Recognition of Ribosomal Protein bL17 by an Antibody Fv

A small hydrophobic patch bordered by lysines and arginines poses a double problem: a partner must cover the nonpolar surface while accommodating the charges around it. The bacterial large ribosomal subunit protein bL17 presented such a site.

Target sequence: MRHKKLSRRFSRTSSHRQAMMRNLAISLIEHEIIKTTVEKGKELRRFLEPLITKSKNDTLHSRRTVLSKLNSNSAVSKLFGDIGPRFSETNGGYLRVIKAGFREGDKADICYIELTNRPDPEQLDSSDSEVVAEESN

Starting antibody: VH: EVQLQESGPGLVKPSETLSLTCTVSGFSIRGYGISWVRQPPGKGLEWLGVMFLGGDTRYNSVFKSRLTISKDNSKNQVSLKLSSVTAADTAVYYCARLRPSQNSPPYWGQGTLVTVSS VL: DIVLTQSPDSLAVSLGERATINCRASESLDDDGDIELHWFQQKPGQPPKLLIYRVSNRASGIPDRFSGSGSRTDFTLTISSLQAEDVAVYYCHQFLNSLSTFGGGTKVEIK

This is the structural model for those sequences.
Amino acid sequence: MRHKKLSRRFSRTSSHRQAMMRNLAISLIEHEIIKTTVEKGKELRRFLEPLITKSKNDTLHSRRTVLSKLNSNSAVSKLFGDIGPRFSETNGGYLRVIKAGFREGDKADICYIELTNRPDPEQLDSSDSEVVAEESN
Amino acid sequence: EVQLQESGPGLVKPSETLSLTCTVSGFSIRGYGISWVRQPPGKGLEWLGVMFLGGDTRYNSVFKSRLTISKDNSKNQVSLKLSSVTAADTAVYYCARLRPSQNSPPYWGQGTLVTVSS
Amino acid sequence: DIVLTQSPDSLAVSLGERATINCRASESLDDDGDIELHWFQQKPGQPPKLLIYRVSNRASGIPDRFSGSGSRTDFTLTISSLQAEDVAVYYCHQFLNSLSTFGGGTKVEIK
């Protein structure tokens, strides 16, 4: 095994994976349900649920902490102003991973990840509520 | 108001295809999956399959070879086809949104009886 | 497919007494801390009505006499003090991997 090269690859892969996770989190905050792989969905839940917990106590410190993780003012605004208050009486269980099966030829199972407390959408025009997150490299 | 309503013929001949439509209102099938469940008279509930919001399907393995679930997003409808029916397929058929949440409880249609008879 | 086995198939209980319904899954329903095991009540001519979701959470409007418990493969619905309106068939339900199954049902009657 070549530890030196694996370390560099892990570092670049980790940086790319952190950016991907941030983008998935922003997308989930905006759309409240997204399609991804099961592994990405479970990782996103681990990443985003602590931020939802922080959003339940709206302080300048909490907003700055979450902003440093998401790097998106619009996502922070929605998280603290809308999503967090929905879970004020709930401890944990903010995200649900819904396994949707295995695609033929795909090396990973697909899922939907959603907020467990999201509004029932009214029937509107062709605007989709579903967004597929960026694909992993 | 969230509503689901099943529609289709109440009588189907053996060996033919049973076809049902679930029409929903109060939410979009672009945002929620829809399941089909049936209940033969005097028997328990049998899950048939699901149409996910993105168009993926999962089927009960017992029915997989005869069952097709499809959707029409523009009409807010999910359809069920069960081919080669027998008397054992006589049941009340429900469409439902089964995943509970704090603000989105499970919603069921009223059900429609389909009888398979000559 | 995950098989849910309910016991007993039928249960006769005196008014005000405790009713206990068991549901056993053929494999663990624990998916990374999530257990999508639910209980439904069904009366004749009606669709099922949600009682308990995710093992132990009462749905909105469900009386305190209904409670759920369990983990992994073994789950229980308890009616602490049976009322006349509780005569129904009760089903456990799961959707691990989004493949739903129902238990066979338990008919609860007044003794």
């Amino acid at each position: 095994m070549r530890h030196k090269k694996l370390s560099r690859r892990f570092s670049r892969t980790s940086s790319h994976r952190q950016a991907m996770m941030r983008n998935l989190a922003i997308s989930l905050i905006e759309h409240e349900i997204i399609k991804t792989t099961v592994e990405k969905g479970k990782e996103l839940r681990r990443f985003l649920e602590p931020l939802i917990t922080k959003s339940k106590n709206d302080t300048l410190h909490s907003r700055r902490t979450v902003l440093s993780k998401l790097n998106s003012n619009s996502a922070v605004s929605k998280l603290f102003g809308d999503i967090g208050p929905r879970f004020s009486e709930t401890n944990g269980g903010y995200l649900r991973v819904i396994k949707a099966g295995f695609r033929e030829g795909d090396k990973a199972d697909i899922c939907y990840i959603e907020l467990t407390n999201r509004p029932d959408p009214e029937q509107l025009d062709s605007s989709d509520s579903e967004v597929v997150a960026e694909e992993s490299n | 108001e969230v509503q689901l309503q099943e529609s289709g013929p109440g009588l189907v001949k053996p060996s033919e295809t049973l076809s049902l439509t679930c029409t929903v209102s109060g939410f979009s099938i672009r945002g929620y999956g829809i399941s089909w469940v049936r209940q033969p008279p005097g028997k328990g509930l049998e899950w048939l399959g699901v149409m996910f919001l993105g168009g993926d399907t999962r089927y009960n393995s017992v029915f997989k070879s005869r069952l097709t679930i499809s959707k029409d997003n523009s009409k807010n409808q999910v359809s069920l086809k069960l081919s080669s029916v027998t008397a054992a397929d006589t049941a009340v058929y429900y469409c439902a949104r089964l995943r509970p949440s704090q603000n989105s409880p499970p919603y069921w249609g009223q059900g429609t009886l389909v009888t398979v008879s000559s | 497919d995950i098989v849910l086995t309910q016991s007993p198939d039928s249960l006769a209980v005196s008014l005000g007494e405790r009713a206990t319904i068991n549901c056993r899954a053929s494999e663990s329903l624990d998916d990374d801390g999530d257990i999508e095991l639910h209980w439904f009540q069904q009366k004749p001519g009606q669709p099922p009505k949600l009682l308990i979701y995710r093992v132990s959470n009462r749905a909105s409007g469900i009386p305190d006499r209904f409670s759920g418990s369990g983990s992994r493969t073994d789950f229980t619905l308890t009616i602490s003090s049976l009322q006349a309106e509780d005569v129904a068939v009760y089903y456990c339900h799961q959707f691990l991997n989004s493949l739903s199954t129902f238990g066979g049902g338990t008919k609860v009657e007044i003794k």

Numbering runs sequentially along each chain. All structures and outcomes described here came from computational prediction and assessment of the interface, not from measurement.

In the starting model, heavy-chain Phe52 and Leu53 covered the target's Ile33, Ile98, Ala100 and Tyr112. Light-chain Asp31, Asp34 and Glu36 formed salt bridges with its Lys42, Lys99, Arg45 and Arg96. Each design was compared with the parent sequence, the best obtained up to that point.

The design combining heavy-chain Q102E and light-chain S98G was predicted to leave the antibody just as able to bind. Heavy-chain residue 102 lost its hydrogen bond to the target's Thr90, while light-chain Gly98 still bonded to the target's Lys99, now backbone to backbone. The pose shifted, and neither original side chain appeared essential.

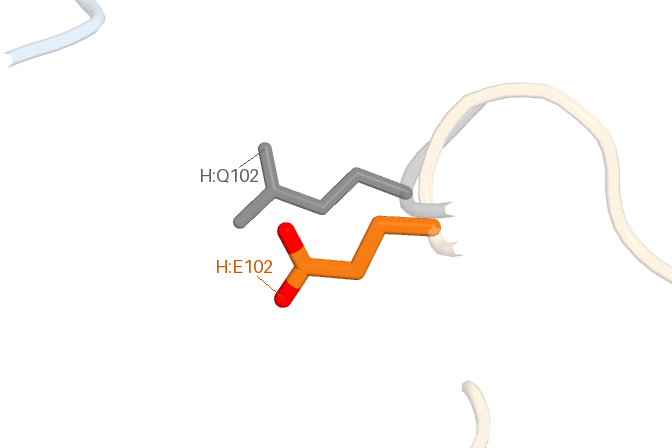
Heavy-chain Q102E, with the old binder laid onto the new pose, the old side chain gray and the new orange; no target residue (blue in other close-ups) is near enough to be drawn. Each close-up shows one of several predicted models, with close polar atoms joined by dashes; a bond that most other predictions lack is treated as absent in the text.

Heavy-chain D56I with light-chain S98L was expected to bind on par with the parent sequence. Heavy-chain Ile56 gave up a salt bridge to the target's Lys35 and packed on Tyr112 instead of hydrogen bonding to it. Light-chain Leu98 traded its hydrogen bond for packing on the target's Ile98. Nonpolar contact may have offset the polar losses.

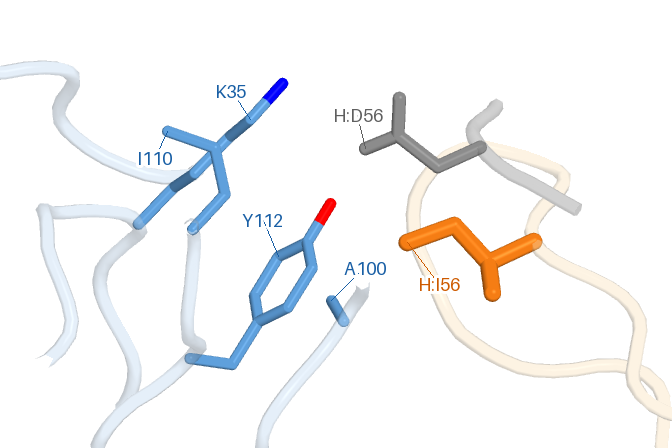
Heavy-chain D56I beside target Lys35, Ala100 and Tyr112.

Relative to the parent sequence, heavy-chain L53P with G54E seemed to strongly disfavor complex formation in the model. No reliable pose emerged. The original leucine had packed on the target's Ile33 and Tyr112, and the glycine backbone had bonded to Tyr112. Either proline's rigidity or the loss of glycine's flexibility could have distorted this loop.

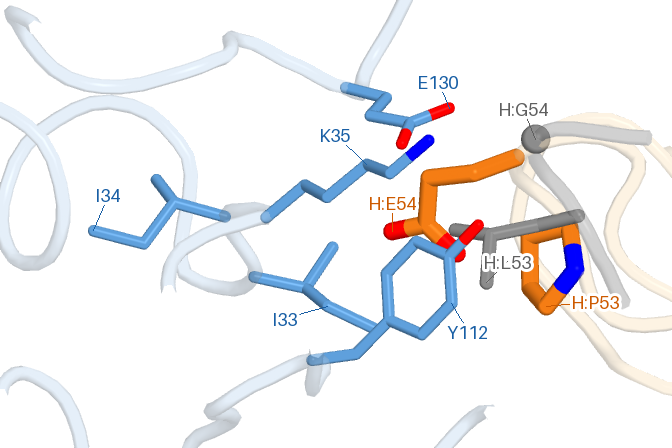
Heavy-chain L53P and G54E, laid onto the earlier pose, near target Ile33, Lys35 and Tyr112.

On a first assessment, heavy-chain R99F with S101T looked neutral for predicted binding. Heavy-chain residue 99 exchanged packing on the target's Ile98 for a backbone hydrogen bond to Arg96. The threonine packed on the target's Thr116 and bonded to its backbone, where serine had only grazed it. These contacts brought no evident net gain.

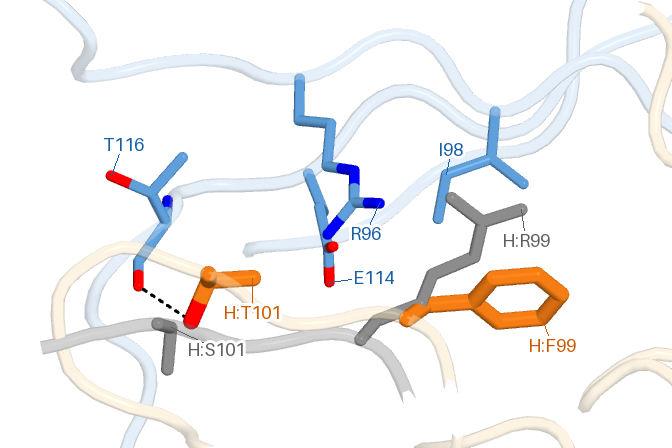
Heavy-chain R99F and S101T with target Arg96, Ile98 and Thr116.

For heavy-chain G54P with light-chain S98G, the prediction was much worse binding. The complex could not be modelled with confidence. Because S98G had been tolerated earlier, suspicion fell on the loss of heavy-chain Gly54. Its backbone had bonded to the target's Tyr112, and the turn may have needed a conformation that neither proline nor glutamate readily adopts.

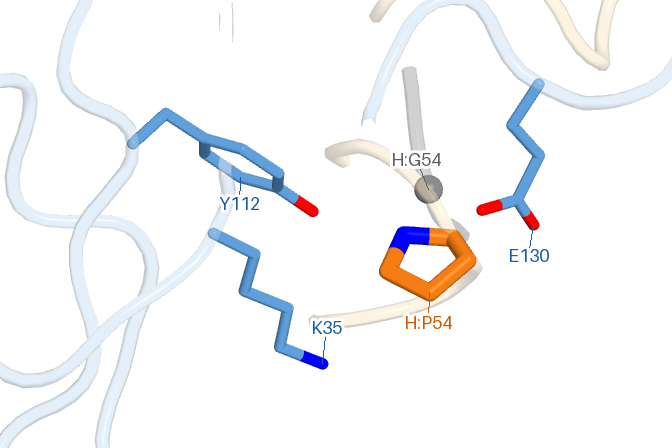
Heavy-chain G54P near target Lys35 and Tyr112.

Heavy-chain R99H with light-chain D32E was predicted to leave the antibody far less able to bind. No dependable pose was found. The arginine had packed on the target's Ile98, whereas the aspartate had only brushed Lys42 and Arg45. These modest contacts did not explain so large a loss.

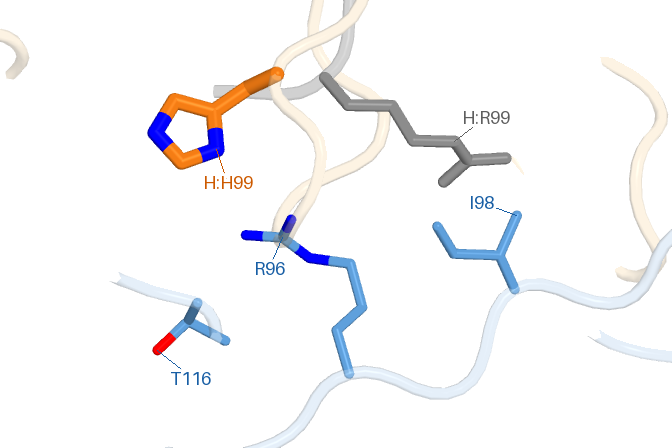
Heavy-chain R99H, laid onto the earlier pose, with target Arg96, Ile98 and Thr116.

The heavy-chain R58K and N103H design was expected to match the parent sequence in affinity. The lysine packed on the target's Ala100 rather than Gly101, and the histidine added a hydrogen bond to the existing packing on Asn117. Both mutations retained polar character and apparently did similar work.

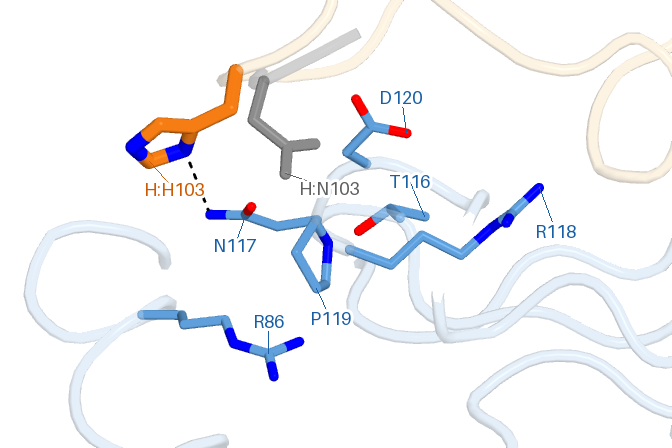
Heavy-chain N103H near target Thr116, Asn117 and Arg118.

In the model, heavy-chain G31R with S104Q seemed to favor complex formation relative to the parent sequence. The glycine backbone had bonded to the target's Arg118; the new arginine reached the backbone of the target's His31, though it lay near Arg118's like charge. The glutamine bonded to the Arg118 backbone, where serine had made no lasting contact. Longer side chains reaching main-chain groups plausibly explained the gain, and both mutations were carried forward.

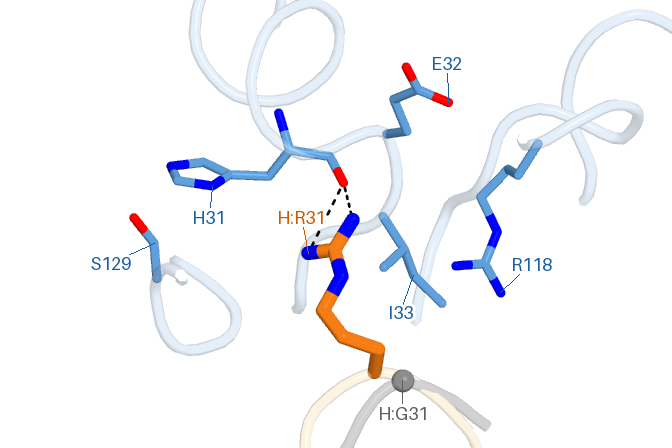
Heavy-chain G31R with target His31, Glu32 and Arg118.

Heavy-chain G33F with light-chain F95Y appeared to help predicted binding. Where glycine had made no steady contact, the phenylalanine packed on the target's Ile98 and Tyr112, although heavy-chain Phe52 left Ile98 and backbone bonds to Tyr112 and Arg96 disappeared. Light-chain residue 95 had no stable target contact before or after. Better coverage of the hydrophobic patch was the likely reason, but the mutations were not tested separately. Both entered the parent sequence.

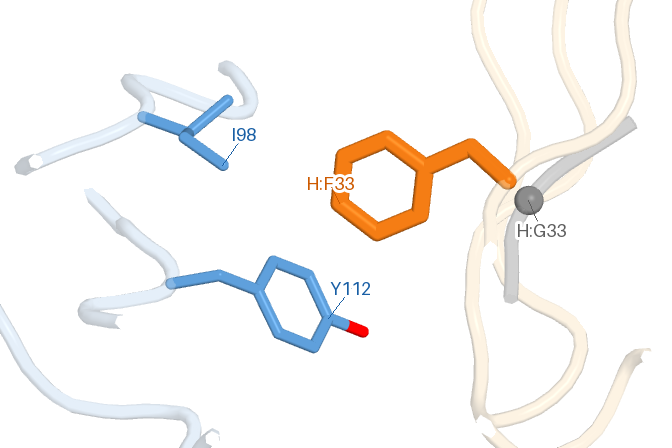
Heavy-chain G33F with target Ile98 and Tyr112.

For heavy-chain R58N with R99F, the prediction was essentially no difference. The phenylalanine kept the packing on the target's Ile98 and removed a positive charge from beside Arg96. The shorter asparagine, however, scarcely reached Gly101, on which arginine had packed. A gain and a loss may have cancelled.

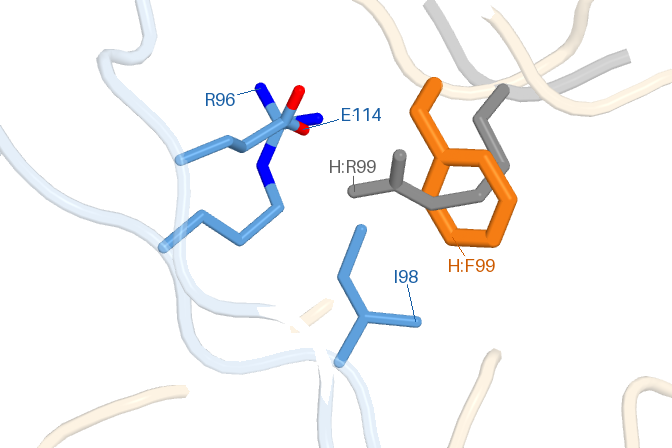
Heavy-chain R99F with target Arg96, Ile98 and Glu114.

Heavy-chain Y32L with F33H was predicted to leave the antibody less able to bind. The tyrosine had packed against and hydrogen bonded to the target's Arg118 and Asp120; leucine, lacking both ring and hydroxyl, held neither. The more polar histidine kept contact with the target's Tyr112 but lost Ile98, and the pose shifted. Either loss could have contributed.

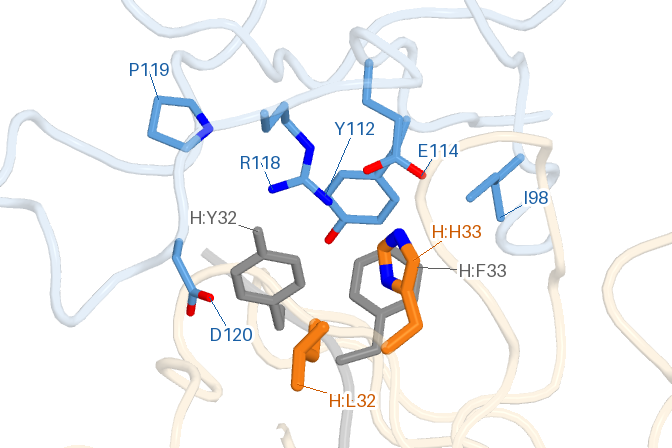
Heavy-chain Y32L and F33H with target Ile98, Tyr112, Arg118 and Asp120.

Heavy-chain R99F with P105K was predicted to bind more strongly than the parent sequence. The phenylalanine again preserved packing on the target's Ile98 without placing a like charge near Arg96. Its backbone and that of heavy-chain Pro100 bonded to Arg96, while heavy-chain Ser101 bonded to the target's Thr116 backbone. Neither proline nor lysine at 105 made steady target contact. Since R99F had been neutral in other pairings, replacing the proline may have helped the loop settle. Both mutations were retained.

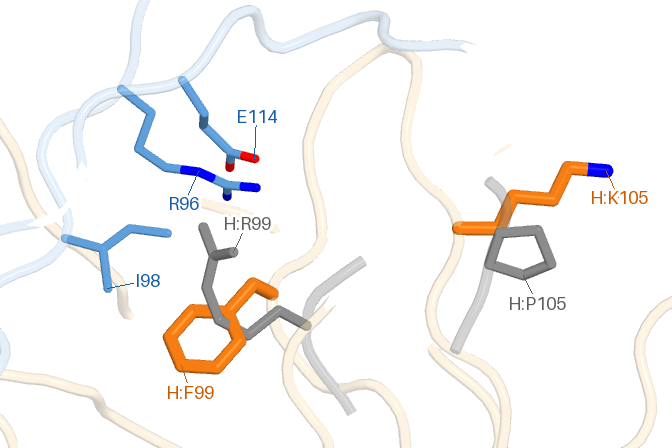
Heavy-chain R99F and P105K with target Arg96, Ile98 and Glu114.

Relative to this new parent sequence, heavy-chain R58K with light-chain S98L seemed to strongly disfavor the modelled association. The leucine extended serine's packing on the target's Ala100 to Gly101, but the lysine lost arginine's hold on both, and heavy-chain Phe99 left the target's Ile98. Each mutation had appeared in a neutral design, so the cost probably arose from their combination or the altered parent.

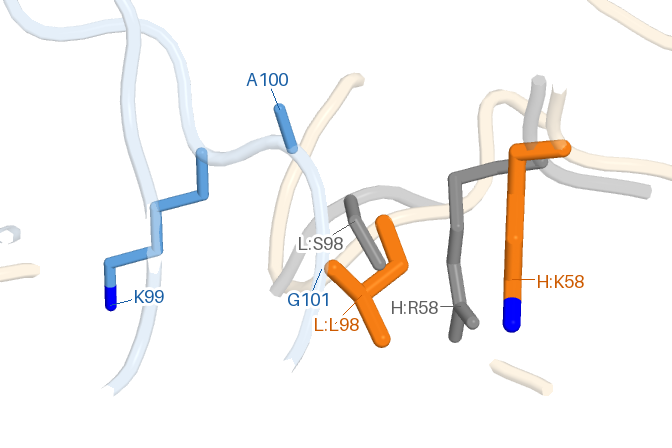
Heavy-chain R58K and light-chain S98L with target Lys99, Ala100 and Gly101.

Heavy-chain Y32L with light-chain Y95I appeared to hurt predicted binding severely. The leucine again lost tyrosine's packing and hydrogen bond with the target's Arg118. Light-chain Tyr95 had by now come to pack on the target's Ile98 and bond to the Lys99 backbone, and isoleucine did neither. Aliphatic replacements apparently could not reproduce the tyrosines' reach and polar tips.

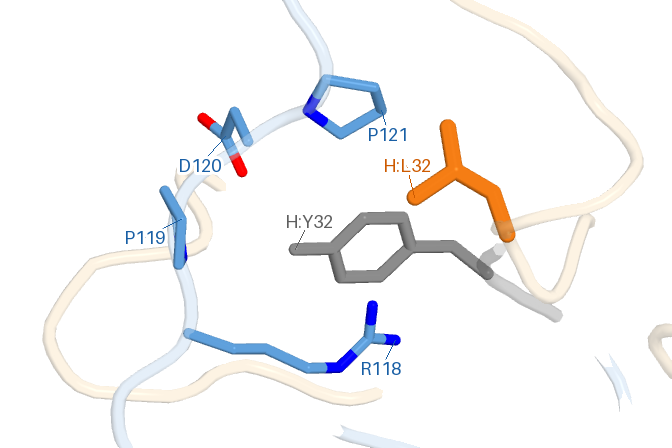
Heavy-chain Y32L near target Arg118, Asp120 and Pro121.

For heavy-chain F99W with light-chain E36Q, the prediction was worse binding. Tryptophan still packed on the target's Ile98, but the backbone bond to Arg96 vanished. The neutral glutamine could not keep glutamate's salt bridge to Arg96, and light-chain Asp34 also lost its bridge to the target's Arg45. Weaker charge pairing was a plausible cause, though the bulkier ring may have contributed.

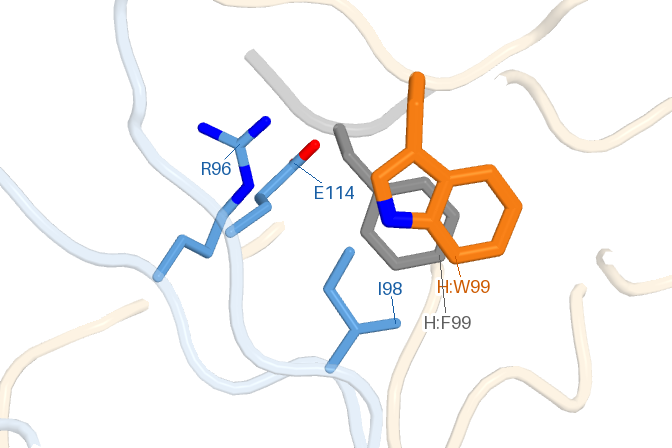
Heavy-chain F99W with target Arg96, Ile98 and Glu114.

Heavy-chain F52P with light-chain D32S was predicted to leave the antibody much less able to bind. Proline retained phenylalanine's contact with the target's Tyr112 but not Ala100, and heavy-chain Phe33 and Arg58 lost packing as well. The serine hydrogen bonded to the target's Lys42, against which aspartate had packed. Disrupted hydrophobic coverage and the loss of a complementary charge were both possible causes.

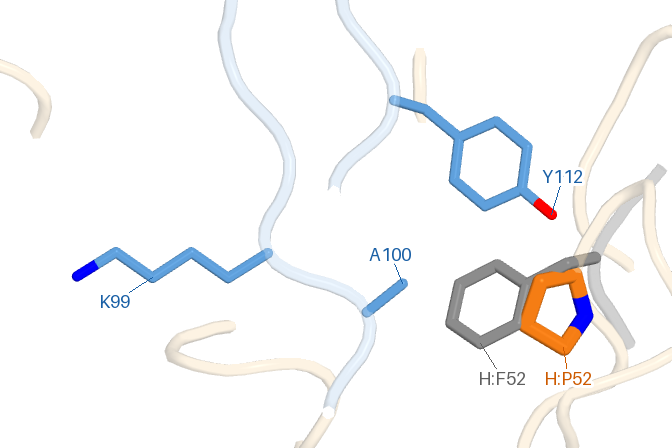
Heavy-chain F52P with target Lys99, Ala100 and Tyr112.

The best design overall carried heavy-chain G31R, G33F, R99F, S104Q and P105K with light-chain F95Y. Its interface was modelled with confidence, and it was predicted to bind far better than the starting antibody.

Final sequence: VH: EVQLQESGPGLVKPSETLSLTCTVSGFSIRRYFISWVRQPPGKGLEWLGVMFLGGDTRYNSVFKSRLTISKDNSKNQVSLKLSSVTAADTAVYYCARLFPSQNQKPYWGQGTLVTVSS VL: DIVLTQSPDSLAVSLGERATINCRASESLDDDGDIELHWFQQKPGQPPKLLIYRVSNRASGIPDRFSGSGSRTDFTLTISSLQAEDVAVYYCHQYLNSLSTFGGGTKVEIK

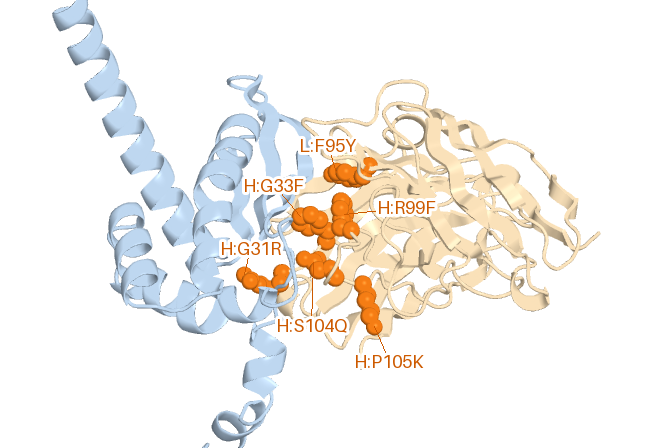
The final complex, with the target pale blue, the binder pale orange and the side chains that differ from the start as orange spheres.

The predictions favored aromatic and aliphatic coverage of the target's Ile33, Ile98, Ala100 and Tyr112, supplied by heavy-chain Phe33, Phe52, Leu53 and Phe99 and light-chain Tyr95. Around this core they favored light-chain carboxylates at 31, 34 and 36, facing the target's Lys42, Lys99, Arg45 and Arg96. The target's backbone at His31 and from Leu115 to Arg118 suited side chains able to reach it with hydrogen bonds, notably heavy-chain Arg31, Tyr32 and Gln104.

Heavy-chain positions 56 and 101 to 103 tolerated the mutations tried, whereas heavy-chain 58 and light-chain 98 depended on context. With the caution that mutations always came in pairs, the predictions argued against proline at heavy-chain 52 to 54, replacement of heavy-chain Gly54, histidine at heavy-chain 33, histidine or tryptophan at heavy-chain 99, aliphatic substitutes for heavy-chain Tyr32 and light-chain Tyr95, and changes to light-chain Asp32 or Glu36.